The target is an ArsR family transcriptional regulator from Alphaproteobacteria; the sequence shown may be only one domain of it. The binder is a nanobody, and residues in both chains are numbered sequentially along the sequences shown.

Target sequence: MICLPEASEHRLRQLKAIASDVRLTVLEWLKDPRTNFPNQKTEDPAKIGVCVTLIAAKAEISQPTASRHLEILKNSDFVKIRKIHSWSFYSRNEDAIKEFSRWLSINV

Starting binder sequence: QVQLQESGGGLVQAGGSLRLSCAASGSIVEINFVTWYRQAPGKQREWVATMFPSGKTKYASSVEGRFTLSRDNAKNTVYLQMNSLKPEDTAVYYCNLDEDYRSYWGQGTQVTVSS

The predicted pose of the binder on its target:
Amino acid sequence: MICLPEASEHRLRQLKAIASDVRLTVLEWLKDPRTNFPNQKTEDPAKIGVCVTLIAAKAEISQPTASRHLEILKNSDFVKIRKIHSWSFYSRNEDAIKEFSRWLSINV
Amino acid sequence: QVQLQESGGGLVQAGGSLRLSCAASGSIVEINFVTWYRQAPGKQREWVATMFPSGKTKYASSVEGRFTLSRDNAKNTVYLQMNSLKPEDTAVYYCNLDEDYRSYWGQGTQVTVSS
């Protein structure tokens, strides 16, 4: 009965991850991080990702709340994280999003 | 595949100076971040300093003003200049390279500061 494959669980996680206005908006912003996060000037956000504090500020939510949203996106593979000491930078995982879009078009 | 080699450690009296080197070789695609950590016996590994891709540097408060990062891109080498050394700086120093979301570590180099 409860022998569902791990792939089904991962797809449910992906669908739940984008069932959020905040998370969809963050994914959209990360398509053009230079335009959407101009305050990250010296460390190019298109190359290293966007600092979580700037994502939180733009979304007008607390940093802990932003981190929770980004963790959900990371666990669904839609974003990648780069952690350096206490700094966290996020970028879109385009290969995973493309694969998910293909899966969606075929199976839903 | 990236390989890191630290060097420049040794024994020095308090107030002295050492320069550590972290040389990167191998299949290097893009160098993003270079970070130094240190670990004294029986203690957890401690962050020392980070060089960002732009060349900007950040330091732990315990070493700021005494330690300086620099980079020679032609040699794929990052240096940690350590001045005004104190006995509490005694540790194994490790270089960490973040390259294309991959993390590489050197073997470590021992720094011993005698009083």

The structures and the binding effects described here all come from computation; none was measured in a laboratory.

The first mutant carried leucine in place of Asp98 in the binder's CDR3. The mutation was predicted to weaken binding severely, so the starting sequence remained the parent sequence. In the parent, Asp98 lay against the target's Arg82 and Ile84 and formed a salt bridge with Arg82. Leucine has no charge and could not keep that salt bridge, and the modelled complex no longer settled into a reliable arrangement. Losing the charge pair is the likeliest reason for the drop, although leucine's greasy side chain should have been compatible with Ile84.

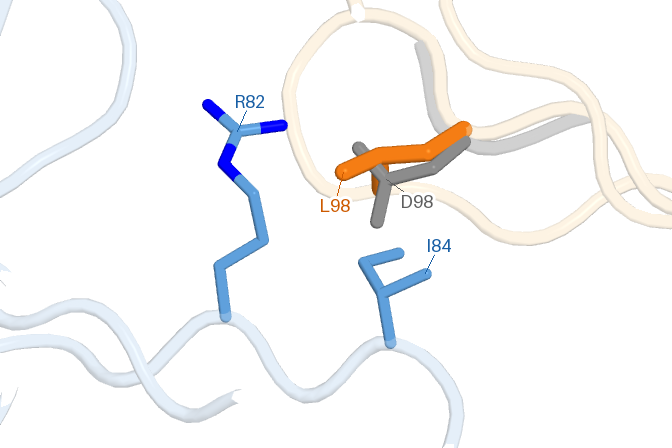
Leucine in place of the binder's Asp98, laid onto the earlier design's pose, with the old side chain in gray, the new one in orange and the target's Arg82 and Ile84 in blue. Here and below, any dashes link polar atoms that lie close in one sampled model; only those that persist from model to model count as bonds in the text.

The next mutant combined two mutations: tyrosine in place of Phe52 in CDR2, and leucine in place of Tyr101 in CDR3. Predicted affinity was far lower, and the parent sequence was unchanged. Phe52 had rested on the target's Glu43 and Trp87, while Tyr101 had touched Lys80, Ile81 and Arg82 and hydrogen-bonded to Ser91. No dependable binding arrangement was predicted for the double mutant. Leucine cannot make tyrosine's side-chain hydrogen bond, which may have contributed, but the two mutations were made together and their shares of the loss cannot be separated.

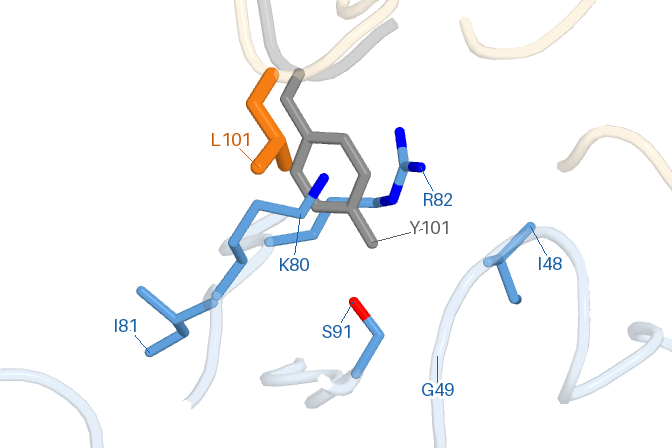
Leucine in place of the binder's Tyr101, laid onto the earlier design's pose, with the target's Ile48, Gly49, Lys80, Ile81, Arg82 and Ser91.

Tyrosine in place of Lys58, in CDR2, came next. This mutation was predicted to strengthen binding, and the mutant became the new parent sequence. Lys58 had only lain against the target's Trp87. Tyr58 kept that contact, added one with Thr42, and hydrogen-bonded to the backbone of Thr42. An aromatic ring that also carries a hydroxyl probably suits this spot, where a tryptophan sits beside a polar loop. Nearby, Phe52 gained contacts with Ile48 and Phe89 and Thr50 gained one with Ile84, while Phe33 lost its contact with Phe89 and Asp98 its contact with Ile84.

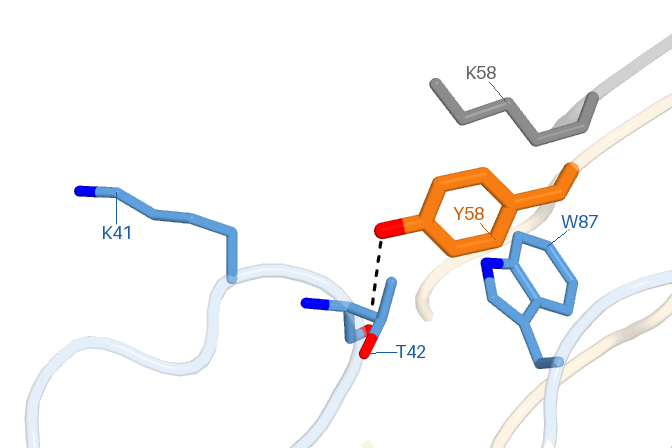
Tyrosine in place of the binder's Lys58, with the target's Lys41, Thr42 and Trp87.

In the new parent sequence, Tyr101 of CDR3 touched the target's Lys80 and Arg82 and hydrogen-bonded to Arg82 and Ser91. The following mutant had valine in place of Tyr101. It was expected to hurt binding badly, and the parent sequence stood. Valine is smaller than tyrosine and its side chain cannot hydrogen-bond, so both of those bonds had to go. That loss is a reasonable explanation within this parent, whose Asp98 was still in place, and the model found no trustworthy pose for the mutant.

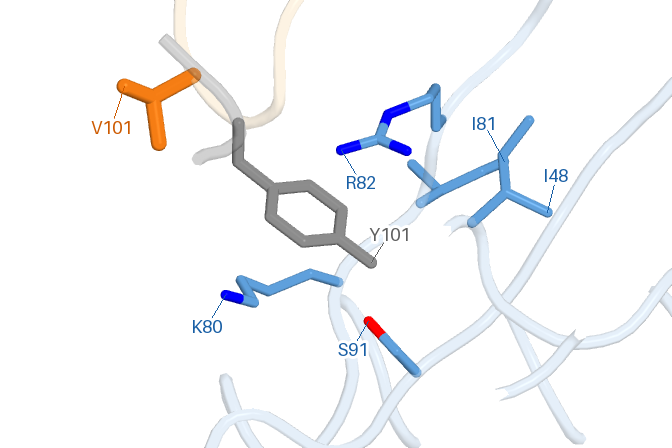
Valine in place of the binder's Tyr101, with the target's Ile48, Lys80, Ile81, Arg82 and Ser91.

Another pair followed: serine in place of Tyr58 and proline in place of Tyr101. Predicted affinity fell steeply, and the parent sequence was kept. Two tyrosines had been removed at once, one resting on the target's Trp87 and Thr42 from CDR2, the other reaching Lys80, Arg82 and Ser91 from CDR3. Serine can still hydrogen-bond but is too small to replace an aromatic ring against tryptophan, and proline has no polar side-chain group. Either change could have done the damage; the pair does not show which did, and its predicted placement on the target was unreliable.

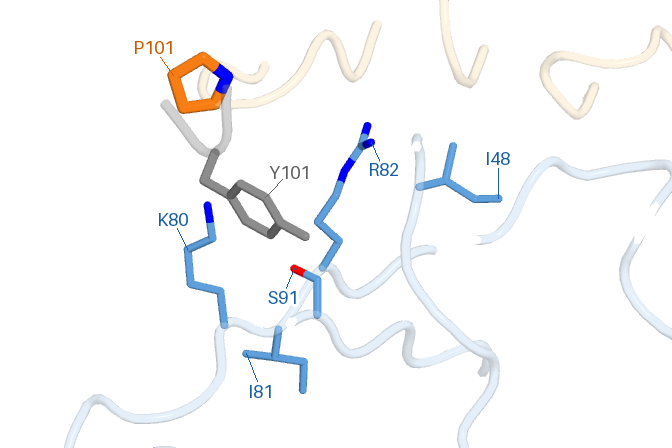
Proline in place of the binder's Tyr101, with the target's Ile48, Lys80, Ile81, Arg82 and Ser91.

Valine in place of Pro53, in CDR2, was predicted to weaken binding, though not drastically. The parent sequence therefore kept its proline. Pro53 had rested against the target's Glu43. In the mutant that contact disappeared, and the backbone of Val53 formed a hydrogen bond to Glu43 instead. On paper this looks like a fair exchange, so the listed contacts do not explain the lower ranking. At most, they suggest that an extra hydrogen bond to Glu43 was not enough to make up for whatever the proline had provided.

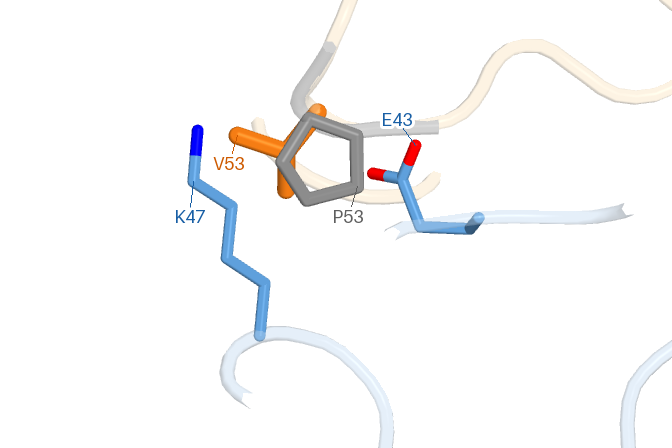
Valine in place of the binder's Pro53, with the target's Glu43 and Lys47.

Aspartate in place of Ser103, near the end of CDR3, left predicted affinity essentially unchanged, and the parent sequence was retained. Ser103 had no lasting contact with the target, and neither did Asp103. The one recorded difference lay elsewhere, where Phe52 gained a contact with the target's Ile84. A residue that does not touch the target can often be changed at little cost, even when the change introduces a charge, and that is probably what happened here.

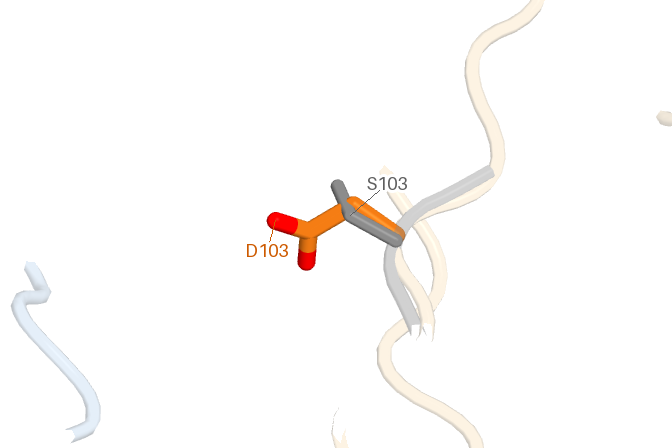
Aspartate in place of the binder's Ser103, with no target residue close enough to be drawn.

The next mutant changed two CDR2 residues, with lysine in place of Phe52 and aspartate in place of Tyr58. The pair was expected to hurt binding greatly, and the parent sequence was unchanged. Phe52 had covered the target's Glu43, Ile48, Trp87 and Phe89, and Tyr58 had rested on Thr42 and Trp87 while hydrogen-bonding to the backbone of Thr42. Both rings gave way to charged side chains, which are poorly matched to a largely greasy patch. That probably explains why no stable complex was predicted, but the blame cannot be divided between the two.

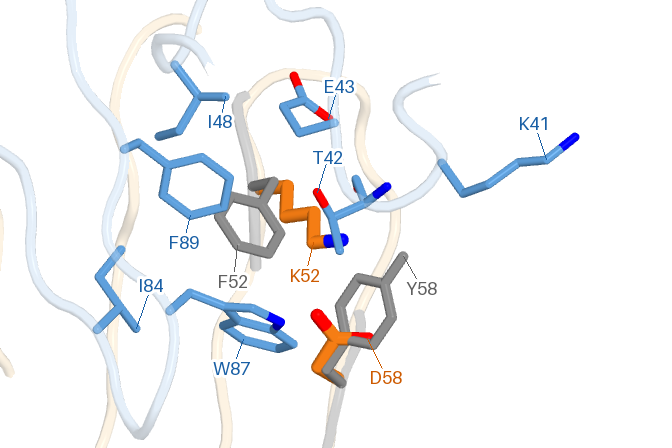
Lysine in place of the binder's Phe52 and aspartate in place of Tyr58, laid onto the earlier design's pose, with the target's Lys41, Thr42, Glu43, Ile48, Ile84, Trp87 and Phe89.

Threonine in place of Ser54, also in CDR2, gave lower predicted affinity, and the parent sequence kept its serine. Ser54 had hydrogen-bonded to the target's Glu43 through both its backbone and its side chain. Thr54 kept the side-chain bond and touched Glu43, but lost the backbone one. Threonine is bulkier than serine, and the extra size may have disturbed this close pairing. Other contacts shifted too: Phe52 lost Ile48, Pro53 lost Glu43, and Lys56 lost its hydrogen bond to the backbone of Lys41, while Asp98 regained Ile84.

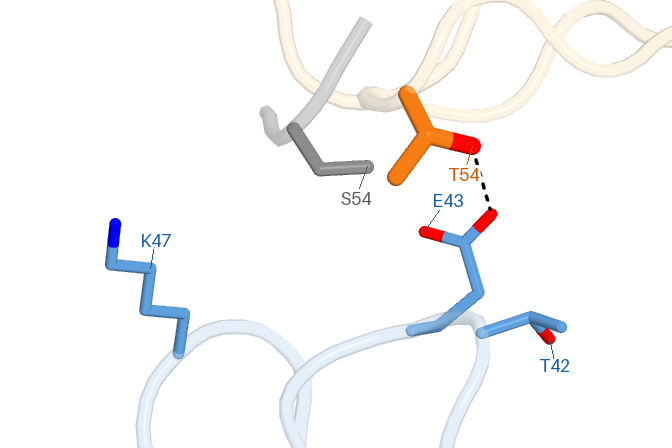
Threonine in place of the binder's Ser54, with the target's Thr42, Glu43 and Lys47.

Glycine in place of Phe52 was tested as a single mutation. It was predicted to weaken binding drastically, leaving the parent sequence as it was. In the parent, the phenylalanine ring had met four target residues, Glu43, Ile48, Trp87 and Phe89. Glycine has no side chain with which to touch any of them, and the modelled complex lost its well-defined arrangement. Because nothing else was altered, this mutant ties a large predicted loss directly to position 52, most likely through the missing aromatic bulk.

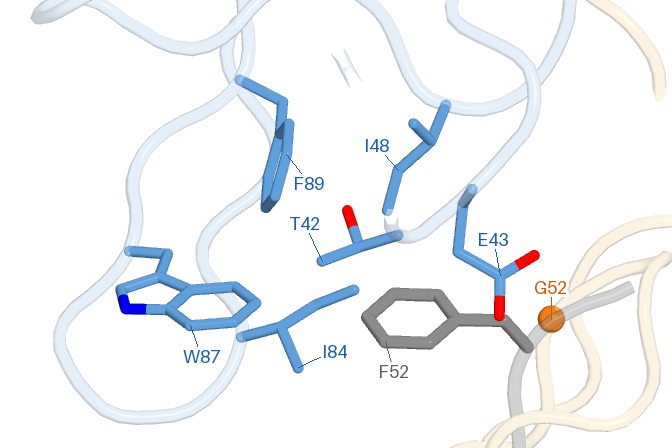
Glycine in place of the binder's Phe52, with the target's Thr42, Glu43, Ile48, Ile84, Trp87 and Phe89.

A second single mutation in CDR2 put isoleucine in place of Tyr58. Predicted affinity was much lower, and the parent sequence kept the tyrosine. Tyr58 had lain against the target's Thr42 and Trp87 and hydrogen-bonded to the backbone of Thr42. Isoleucine is hydrophobic, but it has neither an aromatic ring nor a group that can hydrogen-bond. Greasiness alone was apparently not enough beside Trp87 and the polar loop, and the model could not place the mutant with confidence.

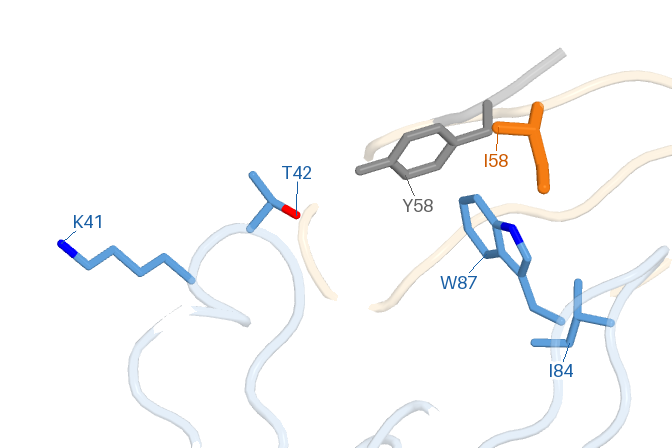
Isoleucine in place of the binder's Tyr58, with the target's Lys41, Thr42, Ile84 and Trp87.

Methionine in place of Phe52 was also expected to hurt binding badly, and the parent sequence did not change. This time the contacts could still be followed. Met52 stayed against the target's Glu43, Trp87 and Phe89 but lost Ile48. Around it, Pro53 lost its contact with Glu43, Lys56 its hydrogen bond to the backbone of Lys41, and Tyr58 its hydrogen bond to the backbone of Thr42. Methionine is hydrophobic and fairly large but not aromatic, so the ring itself probably matters at this position.

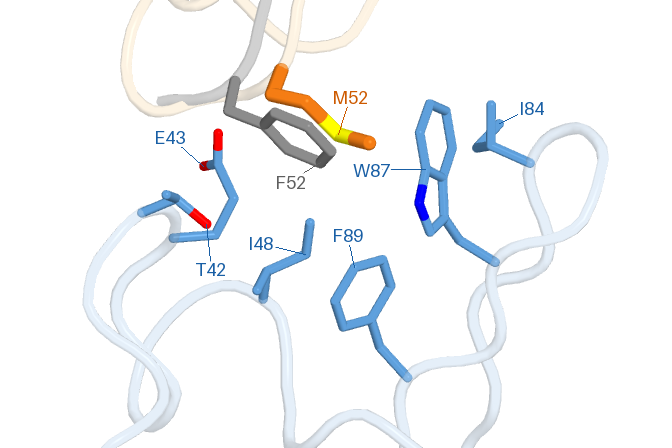
Methionine in place of the binder's Phe52, with the target's Thr42, Glu43, Ile48, Ile84, Trp87 and Phe89.

Two further CDR2 mutations were made together: lysine in place of Ser54 and asparagine in place of Lys56. The mutant had lower predicted affinity, and the parent sequence was kept. Lys54 retained the backbone hydrogen bond to the target's Glu43 and touched that residue, but the side-chain hydrogen bond of Ser54 was gone. Asn56 hydrogen-bonded to the backbone of Thr42, where Lys56 had bonded to that of Lys41. Tyr58 lost its own bond to Thr42, Thr50 lost Ile84 and Phe52 lost Ile48, while Asp98 gained Ile84. The lost serine bond may have mattered, but the pair does not isolate it.

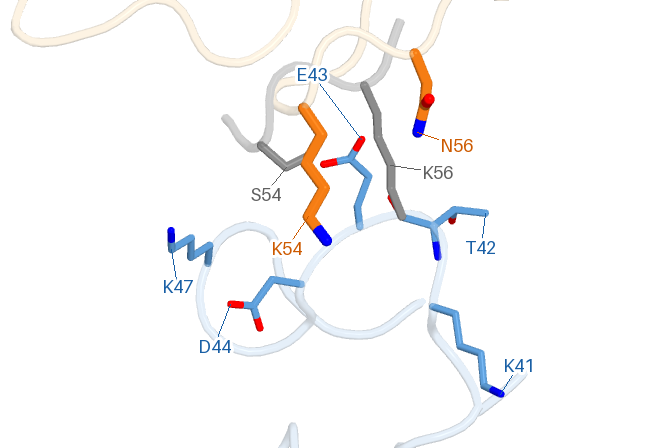
Lysine in place of the binder's Ser54 and asparagine in place of Lys56, with the target's Lys41, Thr42, Glu43, Asp44 and Lys47.

The next mutant had histidine in place of Phe52 and threonine in place of Pro53. Binding was predicted to be far weaker, and the parent sequence was again unchanged. Phe52 had rested on the target's Glu43, Ile48, Trp87 and Phe89, with Pro53 beside it against Glu43. Histidine is aromatic but smaller and much more polar than phenylalanine, which may make it a poor partner for the hydrophobic residues here. No convincing pose emerged, and the part played by the threonine remains unknown.

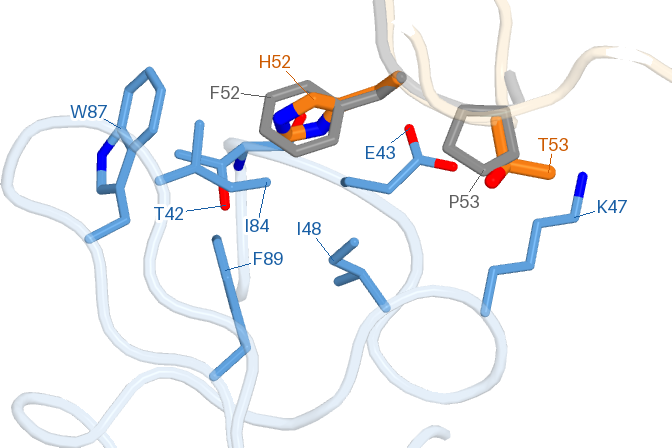
Histidine in place of the binder's Phe52 and threonine in place of Pro53, laid onto the earlier design's pose, with the target's Thr42, Glu43, Lys47, Ile48, Ile84, Trp87 and Phe89.

Two CDR3 mutations were then combined, leucine in place of Asp98 and valine in place of Tyr101. Together they were predicted to strengthen binding, and the double mutant became the parent sequence. Asp98 gave up its salt bridge with the target's Arg82, but Leu98 touched both Arg82 and Ile84. Val101 kept only the contact with Lys80, losing tyrosine's hydrogen bonds to Arg82 and Ser91. Ile31 gained contacts with Lys47 and Arg82, and Phe52 one with Thr42, while Tyr58 lost its contact and hydrogen bond with Thr42. Each mutation had looked harmful alone, although leucine at 98 had been tested while Lys58 was still present. A more hydrophobic CDR3 may work as a unit, but the gain belongs to the pair.

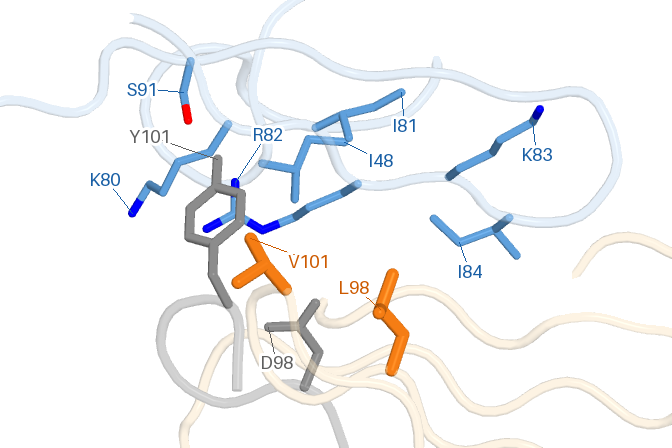
Valine in place of the binder's Tyr101 and leucine in place of Asp98, with the target's Ile48, Lys80, Ile81, Arg82, Lys83, Ile84 and Ser91.

Valine in place of Phe33, in CDR1, made almost no difference to predicted affinity, so the parent sequence stayed the same. Phe33 had touched the target's Ile48 and Ile84; the smaller Val33 kept only Ile84. Elsewhere, Thr50 gained Trp87, and Tyr58 regained Thr42 and hydrogen-bonded to the backbone of Lys41. Against that, Ser54 no longer lay against Glu43, and Lys56 lost a hydrogen bond to the backbone of Thr42. These gains and losses may roughly have cancelled out.

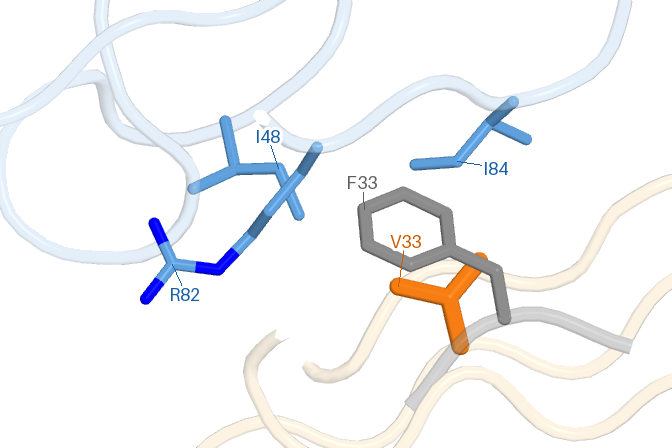
Valine in place of the binder's Phe33, with the target's Ile48, Arg82 and Ile84.

Isoleucine in place of Ser54 was predicted to weaken binding, and the serine stayed in the parent sequence. Ile54 still touched the target's Glu43 and kept the backbone hydrogen bond to it. What disappeared was the side-chain hydrogen bond, which a hydrocarbon side chain cannot form. Losing that polar contact with a charged residue is the likely reason for the lower prediction.

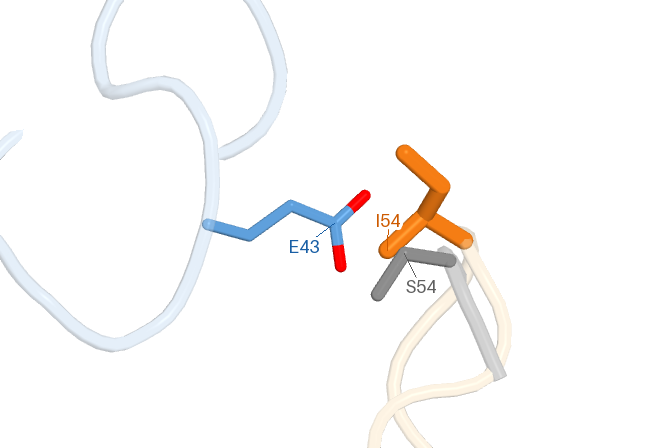
Isoleucine in place of the binder's Ser54, with the target's Glu43.

Proline in place of Phe33 was predicted to strengthen binding, and this mutant became the parent sequence. Pro33 touched the same target residues as Phe33, Ile48 and Ile84, so its direct contacts do not account for the gain. Around it, Tyr37 gained a hydrogen bond to the backbone of His85, Tyr58 gained one to the backbone of Lys41, and Phe52 gained a contact with Ile84. Ile31 lost Lys47 and Arg82, and Phe52 lost Thr42. The new hydrogen bonds may have helped, but how proline brought them about is unclear.

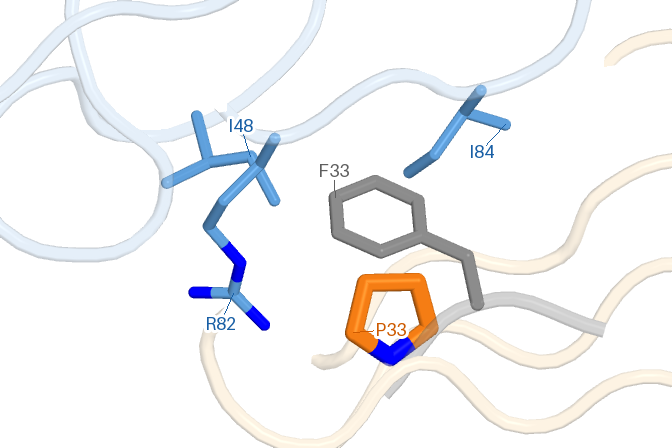
Proline in place of the binder's Phe33, with the target's Ile48, Arg82 and Ile84.

The next mutant paired aspartate in place of Ile31, in CDR1, with glutamate in place of Tyr58, in CDR2. Predicted affinity was much lower, and the parent sequence held. Ile31 had no lasting contact with the target at this stage. Tyr58, by contrast, rested on Thr42 and Trp87 and hydrogen-bonded to the backbones of Lys41 and Thr42. Glutamate has no ring to set against Trp87, which probably hurt, but the aspartate's share is unknown, and the model gave no reliable placement.

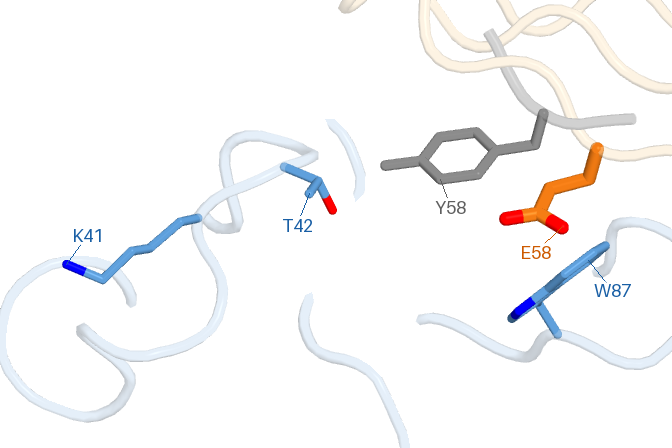
Glutamate in place of the binder's Tyr58, with the target's Lys41, Thr42 and Trp87.

The best design overall was therefore the parent sequence that carried Pro33, Tyr58, Leu98 and Val101. Its predicted affinity was far higher than that of the starting sequence.

Final binder sequence: QVQLQESGGGLVQAGGSLRLSCAASGSIVEINPVTWYRQAPGKQREWVATMFPSGKTYYASSVEGRFTLSRDNAKNTVYLQMNSLKPEDTAVYYCNLLEDVRSYWGQGTQVTVSS

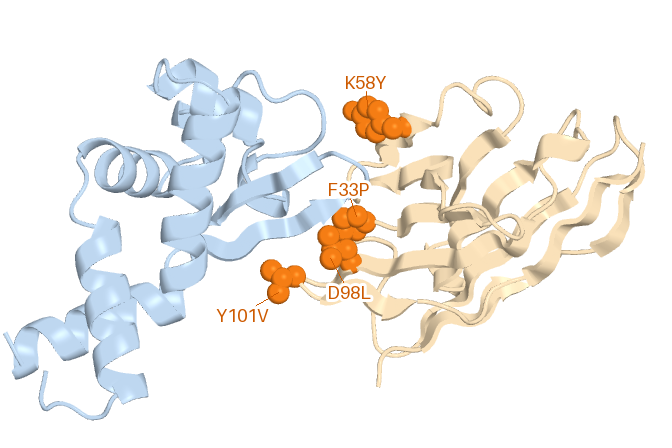
The whole final complex, with the target in pale blue, the binder in pale orange, and the side chains that differ from the start shown as orange spheres.

The predictions favor a binder that covers the target's hydrophobic patch, formed by Ile48, Ile84, Trp87 and Phe89, while hydrogen-bonding to the loop at Lys41, Thr42 and Glu43. Position 52 carried much of this interface, and phenylalanine was the best residue tried there. Glycine and methionine each failed alone; tyrosine, lysine and histidine failed only in company, so the evidence against them is weaker. Position 58 favored tyrosine, which combines a ring for Trp87 with hydrogen bonds to the loop. Lysine was inferior and isoleucine much worse, while serine, aspartate and glutamate appeared only in poor pairs.

At position 54, the predictions favored a small hydrogen-bonding residue: serine could bond to Glu43 through both backbone and side chain, and threonine and isoleucine each lost one of those bonds. Proline was preferred to valine at position 53, for reasons the contacts leave open. Position 33 tolerated valine and favored proline, so a large ring was not needed there.

In CDR3, leucine at 98 and valine at 101 were favored as a pair, against Ile84, Arg82 and Lys80. Neither should be assumed to help alone, and changes here are best judged together. The unchanged Asp100 also formed a salt bridge with Lys80 in the final model, which makes it a sensible residue to keep. The main things to avoid are removing the aromatic rings at 52 and 58, placing charges against the hydrophobic patch, and giving up the side-chain hydrogen bond to Glu43.